# Refining a nanobody against an Rrf2 family protein

The target was an Rrf2 family protein from Thermonema: MFSKACEYAMRAIVYVATCTMEKRRVAVKEIVEVTGIPEAFASKVMQRLVRAGMVESLRGKKGGFSMSETQLAQSLYEVVALFEGEHYFNSCLLGLPKCSSYKPCPLHHQVVGLRDALKKRLQETSIRQAAEEVSNAGAHLRLEIPARNDEHH

The starting binder was this nanobody (VHH): QVQLQESGGGLVQAGGSLRLSCAASGRTDGILRMAWFRQTPGKEREFVAAINLRLDKPLYADSVKGRLTISRGNAKNTVSLQMNVLKPDDTAVYYCAALARDEGTTKEYWGQGTQVTVSS

Modelled complex:
């Protein structure tokens, strides 16, 4: 449905948001390890997010990626718009050839409702909300990760 | 630089309504989104609503859906927050915020805040 770059960006930005809510910055290496984004693409995805103003970057020893309050209040739709374009939801999401708003295929009327519902859901979901939901659901996916790299505090 | 000025705060009875406004001035061409946050004494600042100015699409905190509405104002670079069916829990300082692009980076700007007090 979405390009690989967009999928990676959504994983990355949601993970950065979880780290920000834990009051810490996160380096690209940790993002790769946790999200499974291919290392070859991780830096490019993060640079694009920073350039678009969706994520902040700080260089140096205590650096990494984080998000401000207004960045956490961005929607998932804004990530899709950045990577897929603002017109992404004007085309057939099922990839049917020659299907568009100008020349609808026989399934267009049935698919329009699904496309519009997905667009609306992404527009209504903040990155903060997505991070909160992943943290709660991620208890099943990520809680088995040992206390990061430090078994003592 | 972007400057933000809130207005429209005040005292209102529970169940009443207020309309807050935020006007942006200065280098406003790069504003990407505007938002409302609120803060009660002793608590962290809370997200209320935001609007992406290019996509013209609002986003709300769950706690305010259906009662508060963010929209573009009639004046350029103005947003408003229509607040209906107000409760004492809505008492807070309401801050306008803007995220703006500036020379290849982005910066976050904040207004001084406007007090909203909801009496029982």
């Amino acid at each position: 449905m979405f390009s690989k770059a967009c999928e990676y960006a959504m994983r990355a930005i949601v993970y950065v948001a979880t780290c920000t809510m834990e009051k810490r910055r996160v380096a690209v290496k940790e993002i790769v390890e946790v999200t499974g984004i291919p290392e070859a693409f991780a830096s490019k995805v993060m640079q694009r997010l920073v350039r678009a103003g969706m994520v902040e970057s700080l260089r140096g020893k205590k650096g990494g990626f984080s998000m401000s309050e207004t960045q956490l209040a961005q929607s998932l739709y804004e990530v899709v718009a950045l990577f897929e374009g603002e017109h992404y939801f004007n085309s057939c999401l099922l990839g049917l050839p020659k299907c568009s708003s100008y020349k609808p295929c026989p399934l267009h009327h049935q698919v329009v409702g699904l496309r519009d519902a997905l667009k609306k859901r992404l527009q209504e979901t903040s990155i903060r909300q997505a991070a909160e939901e992943v943290s709660n659901a991620g208890a099943h996916l990520r809680l088995e990760i040992p206390a990061r790299n430090d078994e003592h505090h | 630089q972007v400057q933000l000025q809130e207005s429209g705060g005040g005292l209102v009875q529970a169940g009443g309504s207020l309309r807050l406004s935020c006007a942006a001035s200065g280098r406003t061409d790069g504003i990407l989104r505007m938002a409302w946050f609120r803060q009660t004494p002793g608590k962290e600042r809370e997200f209320v609503a935001a609007i992406n100015l290019r996509l013209d699409k609002p986003l709300y905190a769950d706690s305010v859906k259906g009662r508060l509405t963010i929209s573009r104002g009639n004046a350029k670079n103005t947003v408003s927050l229509q607040m209906n069916v107000l409760k004492p829990d809505d008492t807070a300082v309401y801050y306008c915020a803007a995220l703006a692009r500036d020379e290849g980076t982005t910066k976050e700007y904040w207004g001084q805040g406007t007090q909203v007090t909801v009496s029982s």

The site comprised target residues 51–54 and E56, much of the stretch from S68 to E86, and residues 123–126 and Q129, in both helices and loops. Numbering runs sequentially along each chain, without an antibody scheme.

All structures and binding effects here were computed, and experiments might show otherwise. Each round made replacements in the binder and compared the result with the best design so far, called the reference.

## Round 1: L99N

L99, in CDR3, rested against target Q71. With L99N, predicted affinity rose sharply, and the variant became the reference. N99 only grazed target G53, S68, T70 and Q71, while binder R33 traded a hydrogen bond to the target A73 backbone for one to Q74. A small amide probably suited these polar surroundings better than a hydrocarbon.

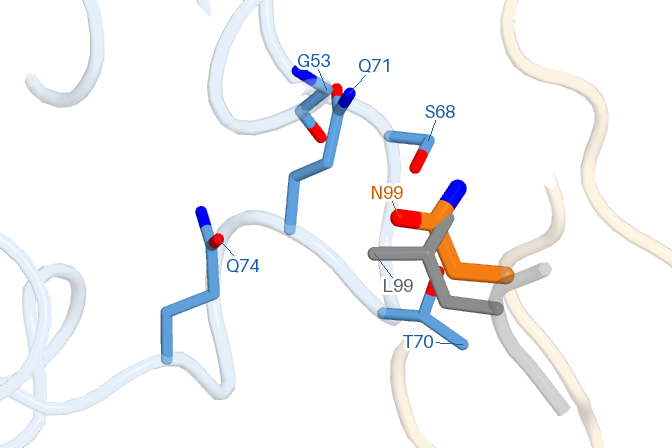
L99N near target G53, S68, T70, Q71 and Q74, with the old side chain gray, the new one orange and target residues blue. Dashes in these pictures mark polar contacts in a single prediction; the text counts only contacts that most of the models share.

## Round 2: L32A

L32, in CDR1, lightly brushed target A52 and G53. Replacing it with alanine greatly reduced predicted binding. A32 made no lasting contact, and binder K57 left target Q123. Leucine's bulk may have supported the loop as well as reaching the target.

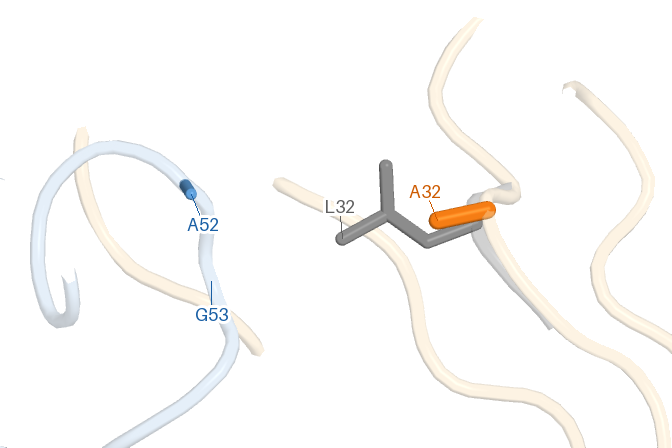
L32A beside target A52 and G53.

## Round 3: R101S

R101, in CDR3, hydrogen-bonded to the backbone of target R51. R101S left predicted binding essentially unchanged, and the reference stayed. Serine had no persistent contact, which suggested that the arginine's bond contributed little.

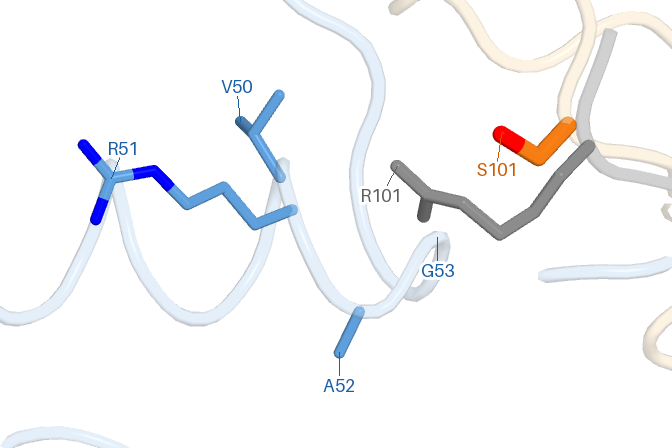
R101S with target V50, R51, A52 and G53.

## Round 4: A50K and K57Y

In CDR2, A50 skimmed target A73, and K57 lay against target Q123. The pair A50K and K57Y was strongly disfavored by the calculation. K50 formed a salt bridge with target E78, and Y57 hydrogen-bonded to S75 and E78, but binder N52 lost its hold on E78. The newcomers may have crowded out a more useful partner, though neither could be blamed separately.

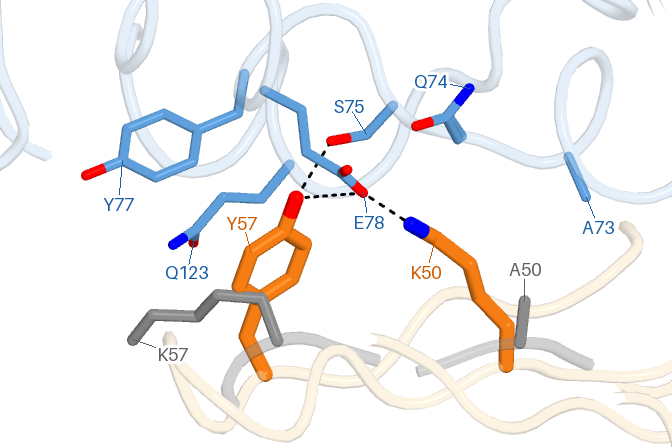
A50K and K57Y among target A73, Q74, S75, Y77, E78 and Q123.

## Round 5: N52I

Binder N52, in CDR2, touched and hydrogen-bonded to target E78. Predicted affinity fell steeply with N52I, and the model could not place the binder reliably. Isoleucine cannot donate a side-chain hydrogen bond, so it plausibly made a poor neighbor for the carboxylate.

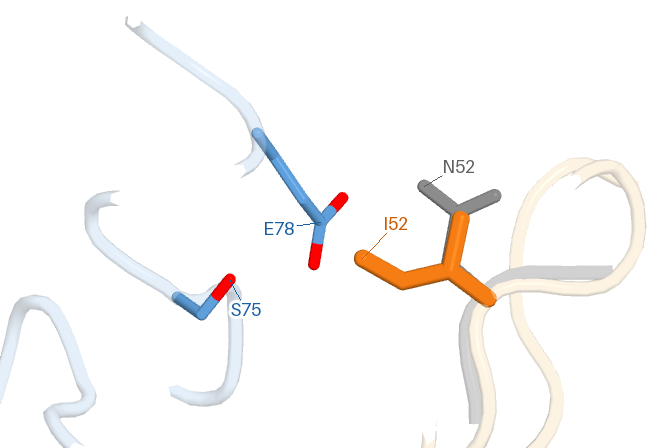
N52I, laid onto the earlier design's pose, near target S75 and E78.

## Round 6: K57R and E108T

K57 contacted target Q123, while E108, in CDR3, hydrogen-bonded to target S68, T70 and the E69 and T70 backbone. Together, K57R and E108T gave much lower predicted affinity and no trustworthy binding geometry. Threonine was perhaps too short to sustain that network, but the arginine could also have contributed.

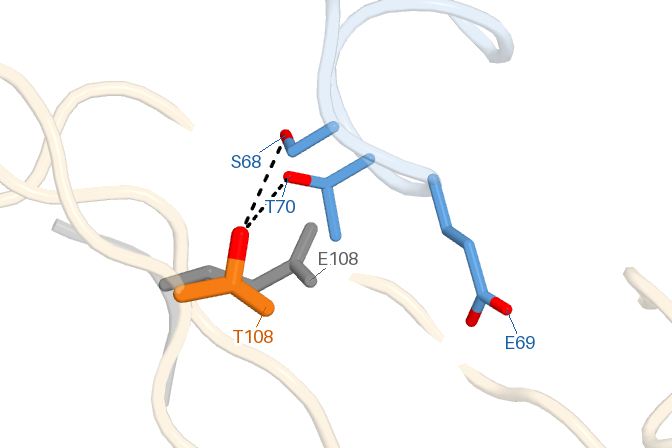
E108T beside target S68, E69 and T70.

## Round 7: N99I

N99 sat loosely against target G53, S68, T70 and Q71. The calculation heavily disfavored N99I and left the binder's placement uncertain. Isoleucine, like the original leucine, fared worse than asparagine, consistent with a preference for polarity here.

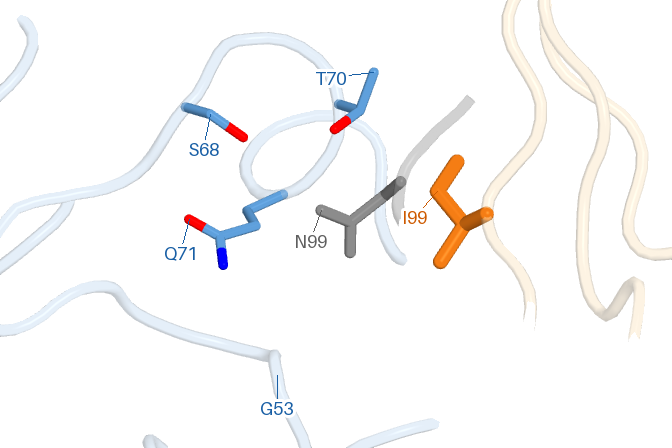
N99I with target G53, S68, T70 and Q71.

## Round 8: K57H

K57 still leaned on target Q123. K57H improved predicted binding and entered the reference. Histidine kept that contact, added one with target Y77 and hydrogen-bonded to S75. Its compact ring probably offered both packing and a well-placed polar atom. The larger tyrosine and arginine had appeared only in pairs, so their own effects remained unknown.

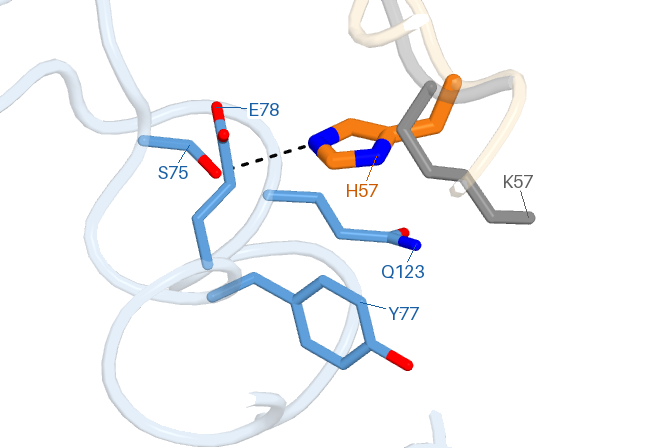
K57H among target S75, Y77, E78 and Q123.

## Round 9: L55F and L59K

In CDR2, L55 contacted target Y77, E78, A81 and E86, and L59 contacted A73, S75, E124 and S126. Predicted binding was greatly reduced by L55F with L59K. F55 retained only A81 and E86, and K59 shifted toward target residues 124–126, bonding to the E124 backbone. Binder R54 also lost its salt bridge to E86. One or both leucines apparently fitted better than their replacements.

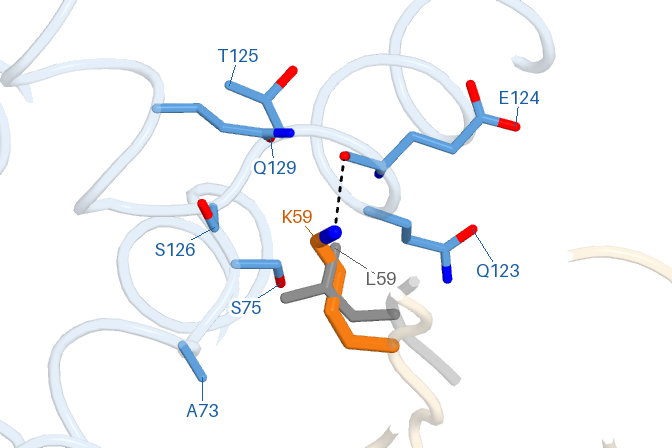
L59K near target A73, S75, E124, T125 and S126.

## Round 10: A98P

A98, at the base of CDR3, made only glancing contact with target T70. A98P lowered predicted affinity substantially. Proline had no stable contact, binder T106 left target G53, and binder E108 and W110 lost packing against E69. The rigid ring may have distorted the loop, outweighing new contacts between N99 and target T70.

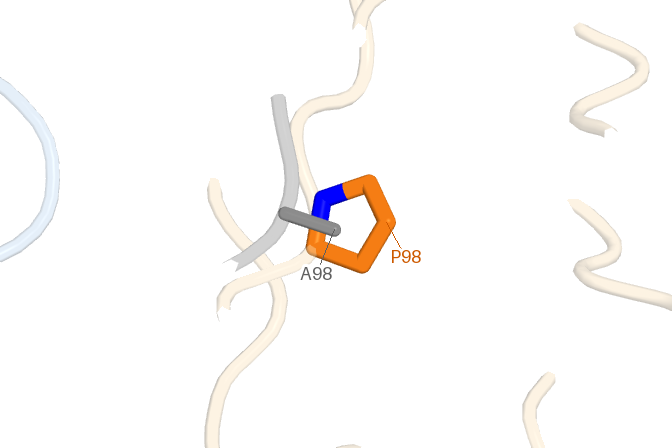
A98P, with no target residue close enough to be drawn.

## Round 11: R54Y and L59H

Binder R54, in CDR2, formed a salt bridge with target E86, and L59 spanned target A73, S75, E124 and S126. With R54Y and L59H, predicted affinity was far lower. Y54 lost touch with the target, while H59 bonded to the A73 backbone but left E124 and S126. Either the lost charge pair or the altered packing could have been responsible.

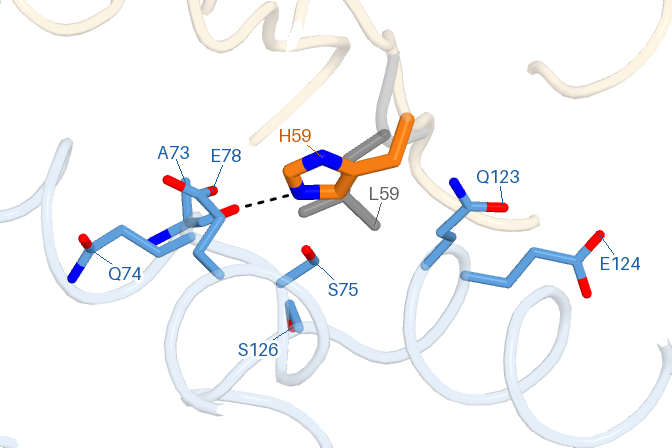
L59H near target A73, Q74, S75, E124 and S126.

## Round 12: N52R

N52 supplied a neutral hydrogen bond to target E78. N52R markedly reduced predicted binding. Arginine did form a salt bridge with E78, but binder E108 lost several contacts at target S68 and E69. The long side chain may have nudged the binder out of position. Considered with N52I, this suggested a need for both small size and polarity.

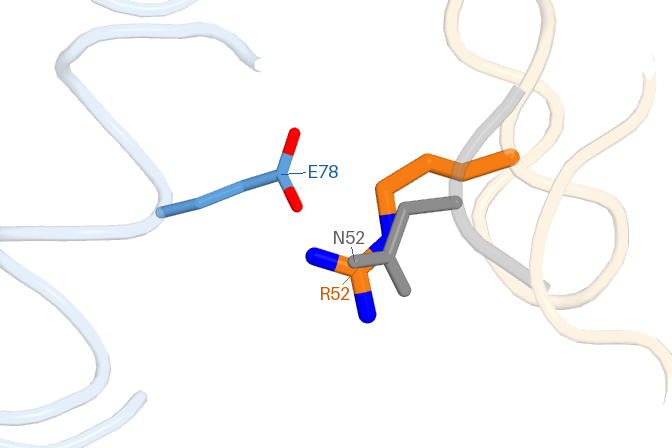
N52R beside target E78.

## Round 13: P58K and T105G

P58, in CDR2, scarcely reached target Q123, and T105, in CDR3, had no regular contact. The calculation favored P58K with T105G, and both were carried forward. Neither residue gained contacts, but binder H57 now packed against target S75 and E78, and T106 hydrogen-bonded to E56. Meanwhile binder R33 lost its salt bridge to E78, and L55 left Y77 and E78. Added flexibility may have let the loops resettle, although the credit could not be divided.

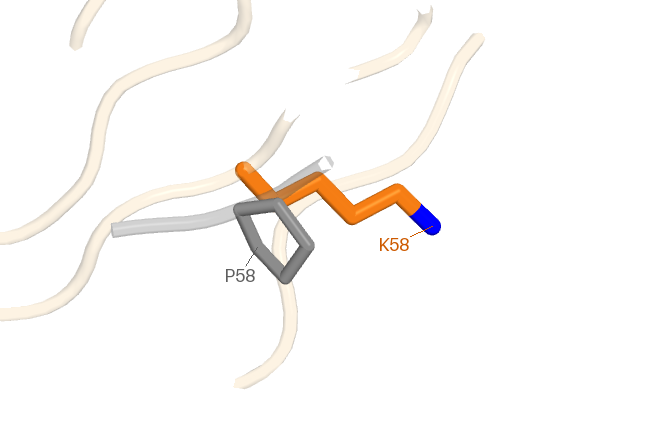
P58K, with no target residue near enough to be drawn.

## Round 14: R33A and N52D

R33, in CDR1, touched target T70 and hydrogen-bonded to Q74 and the G53 backbone, while N52 bonded to target E78. Predicted affinity dropped sharply with R33A and N52D, and no dependable pose emerged. Alanine could not make arginine's bonds, and aspartate would be expected to repel E78, so either might have caused the decline.

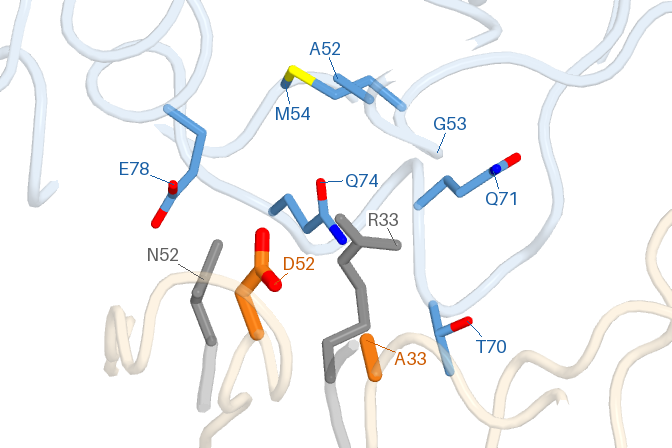
R33A and N52D with target G53, T70, Q74 and E78.

## Round 15: L55H and T106H

L55 now rested on target E86, and T106, in CDR3, hydrogen-bonded to target E56 and Q71. The combination of L55H and T106H was strongly disfavored by the calculation. H55 gained a hydrogen bond to E86, but H106 merely touched target G53, and binder H57 lost packing against S75. The one new bond at position 55 seemingly did not offset these losses.

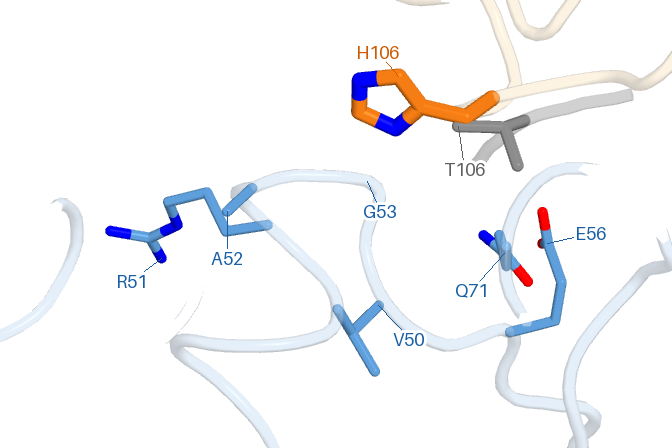
T106H near target G53, E56 and Q71.

## Round 16: R33Q

R33 linked target G53, T70 and Q74. R33Q, made alone, reduced predicted binding. Glutamine touched T70 and bonded to its backbone but reached neither G53 nor Q74, and binder T106 lost its bond to target E56. Arginine's length and multiple donors probably let it bridge the site.

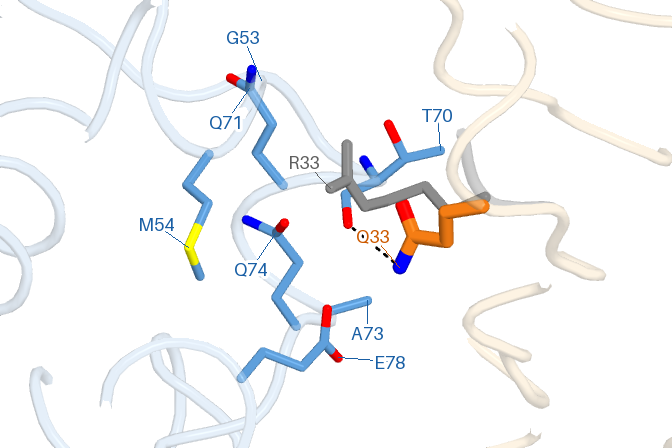
R33Q among target G53, T70, A73 and Q74.

## Round 17: L32V

L32 by now packed against target G53. Predicted affinity was much lower with L32V. Valine made no enduring contact, and binder T106 lost its bonds to target E56 and Q71. Like alanine, it appeared too short to stand in for leucine.

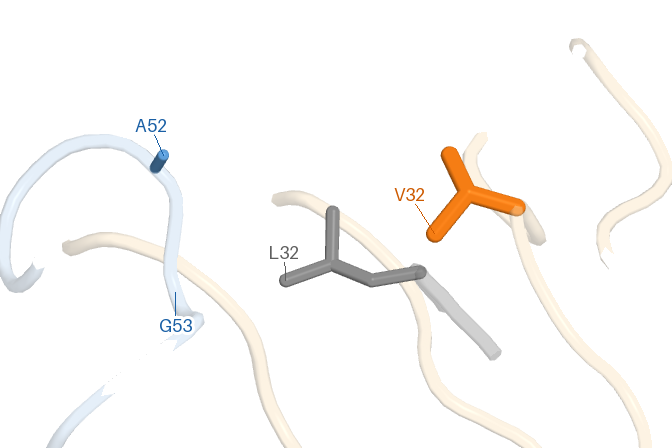
L32V beside target A52 and G53.

## Round 18: L59F and T106S

L59 contacted target A73, E124 and S126, while T106 bonded to target E56 and Q71. Predicted affinity fell with L59F and T106S. F59 no longer touched A73, and S106 kept only the Q71 bond. Leucine's shape, threonine's methyl group or both may have helped to position these contacts.

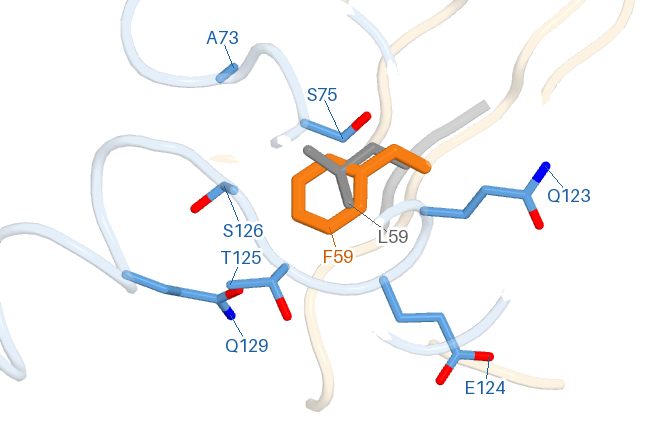
L59F near target A73, E124 and S126.

## What the predictions favor

The best design came from round 13 and carried K57H, P58K, L99N and T105G. Its predicted binding was greatly improved over the start, and its interface was modelled with confidence.

Final sequence: QVQLQESGGGLVQAGGSLRLSCAASGRTDGILRMAWFRQTPGKEREFVAAINLRLDHKLYADSVKGRLTISRGNAKNTVSLQMNVLKPDDTAVYYCAANARDEGGTKEYWGQGTQVTVSS

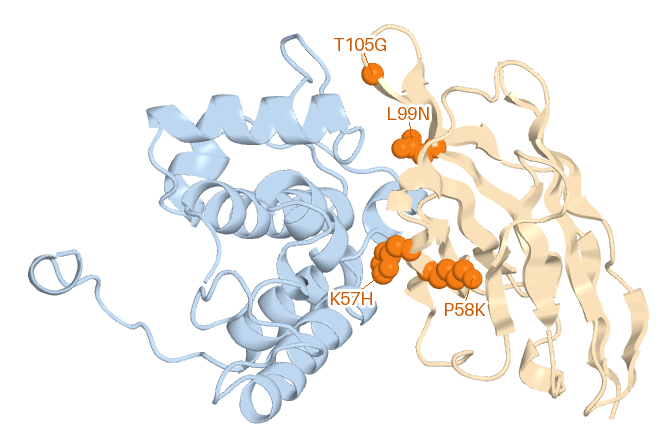
The final complex, with the target pale blue, the binder pale orange and side chains that differ from the start as orange spheres.

The predictions favored a largely polar interface with closely matched side-chain lengths. Single replacements supported leucine at binder position 32 against target G53, arginine at 33 spanning G53, T70 and Q74, and asparagine at 52 facing E78. They also supported histidine at 57 beside target S75, Y77 and Q123, and asparagine at 99 near Q71. Position 101 tolerated serine.

Evidence from paired replacements was weaker, but favored keeping binder R54 and L55 at target E86, L59 across A73, E124 and S126, T106 at E56 and Q71, and E108 along residues 68–70. Binder framework residues F37 and W110 touched target E69, and F47 touched A73, but none was varied.

The calculations argued against shortening binder positions 32 or 33, placing isoleucine or arginine at 52, proline at 98, or branched hydrocarbons at 99. They also gave no reason to pursue a salt bridge to target E78, since every variant that gained one lost other contacts and had lower predicted affinity.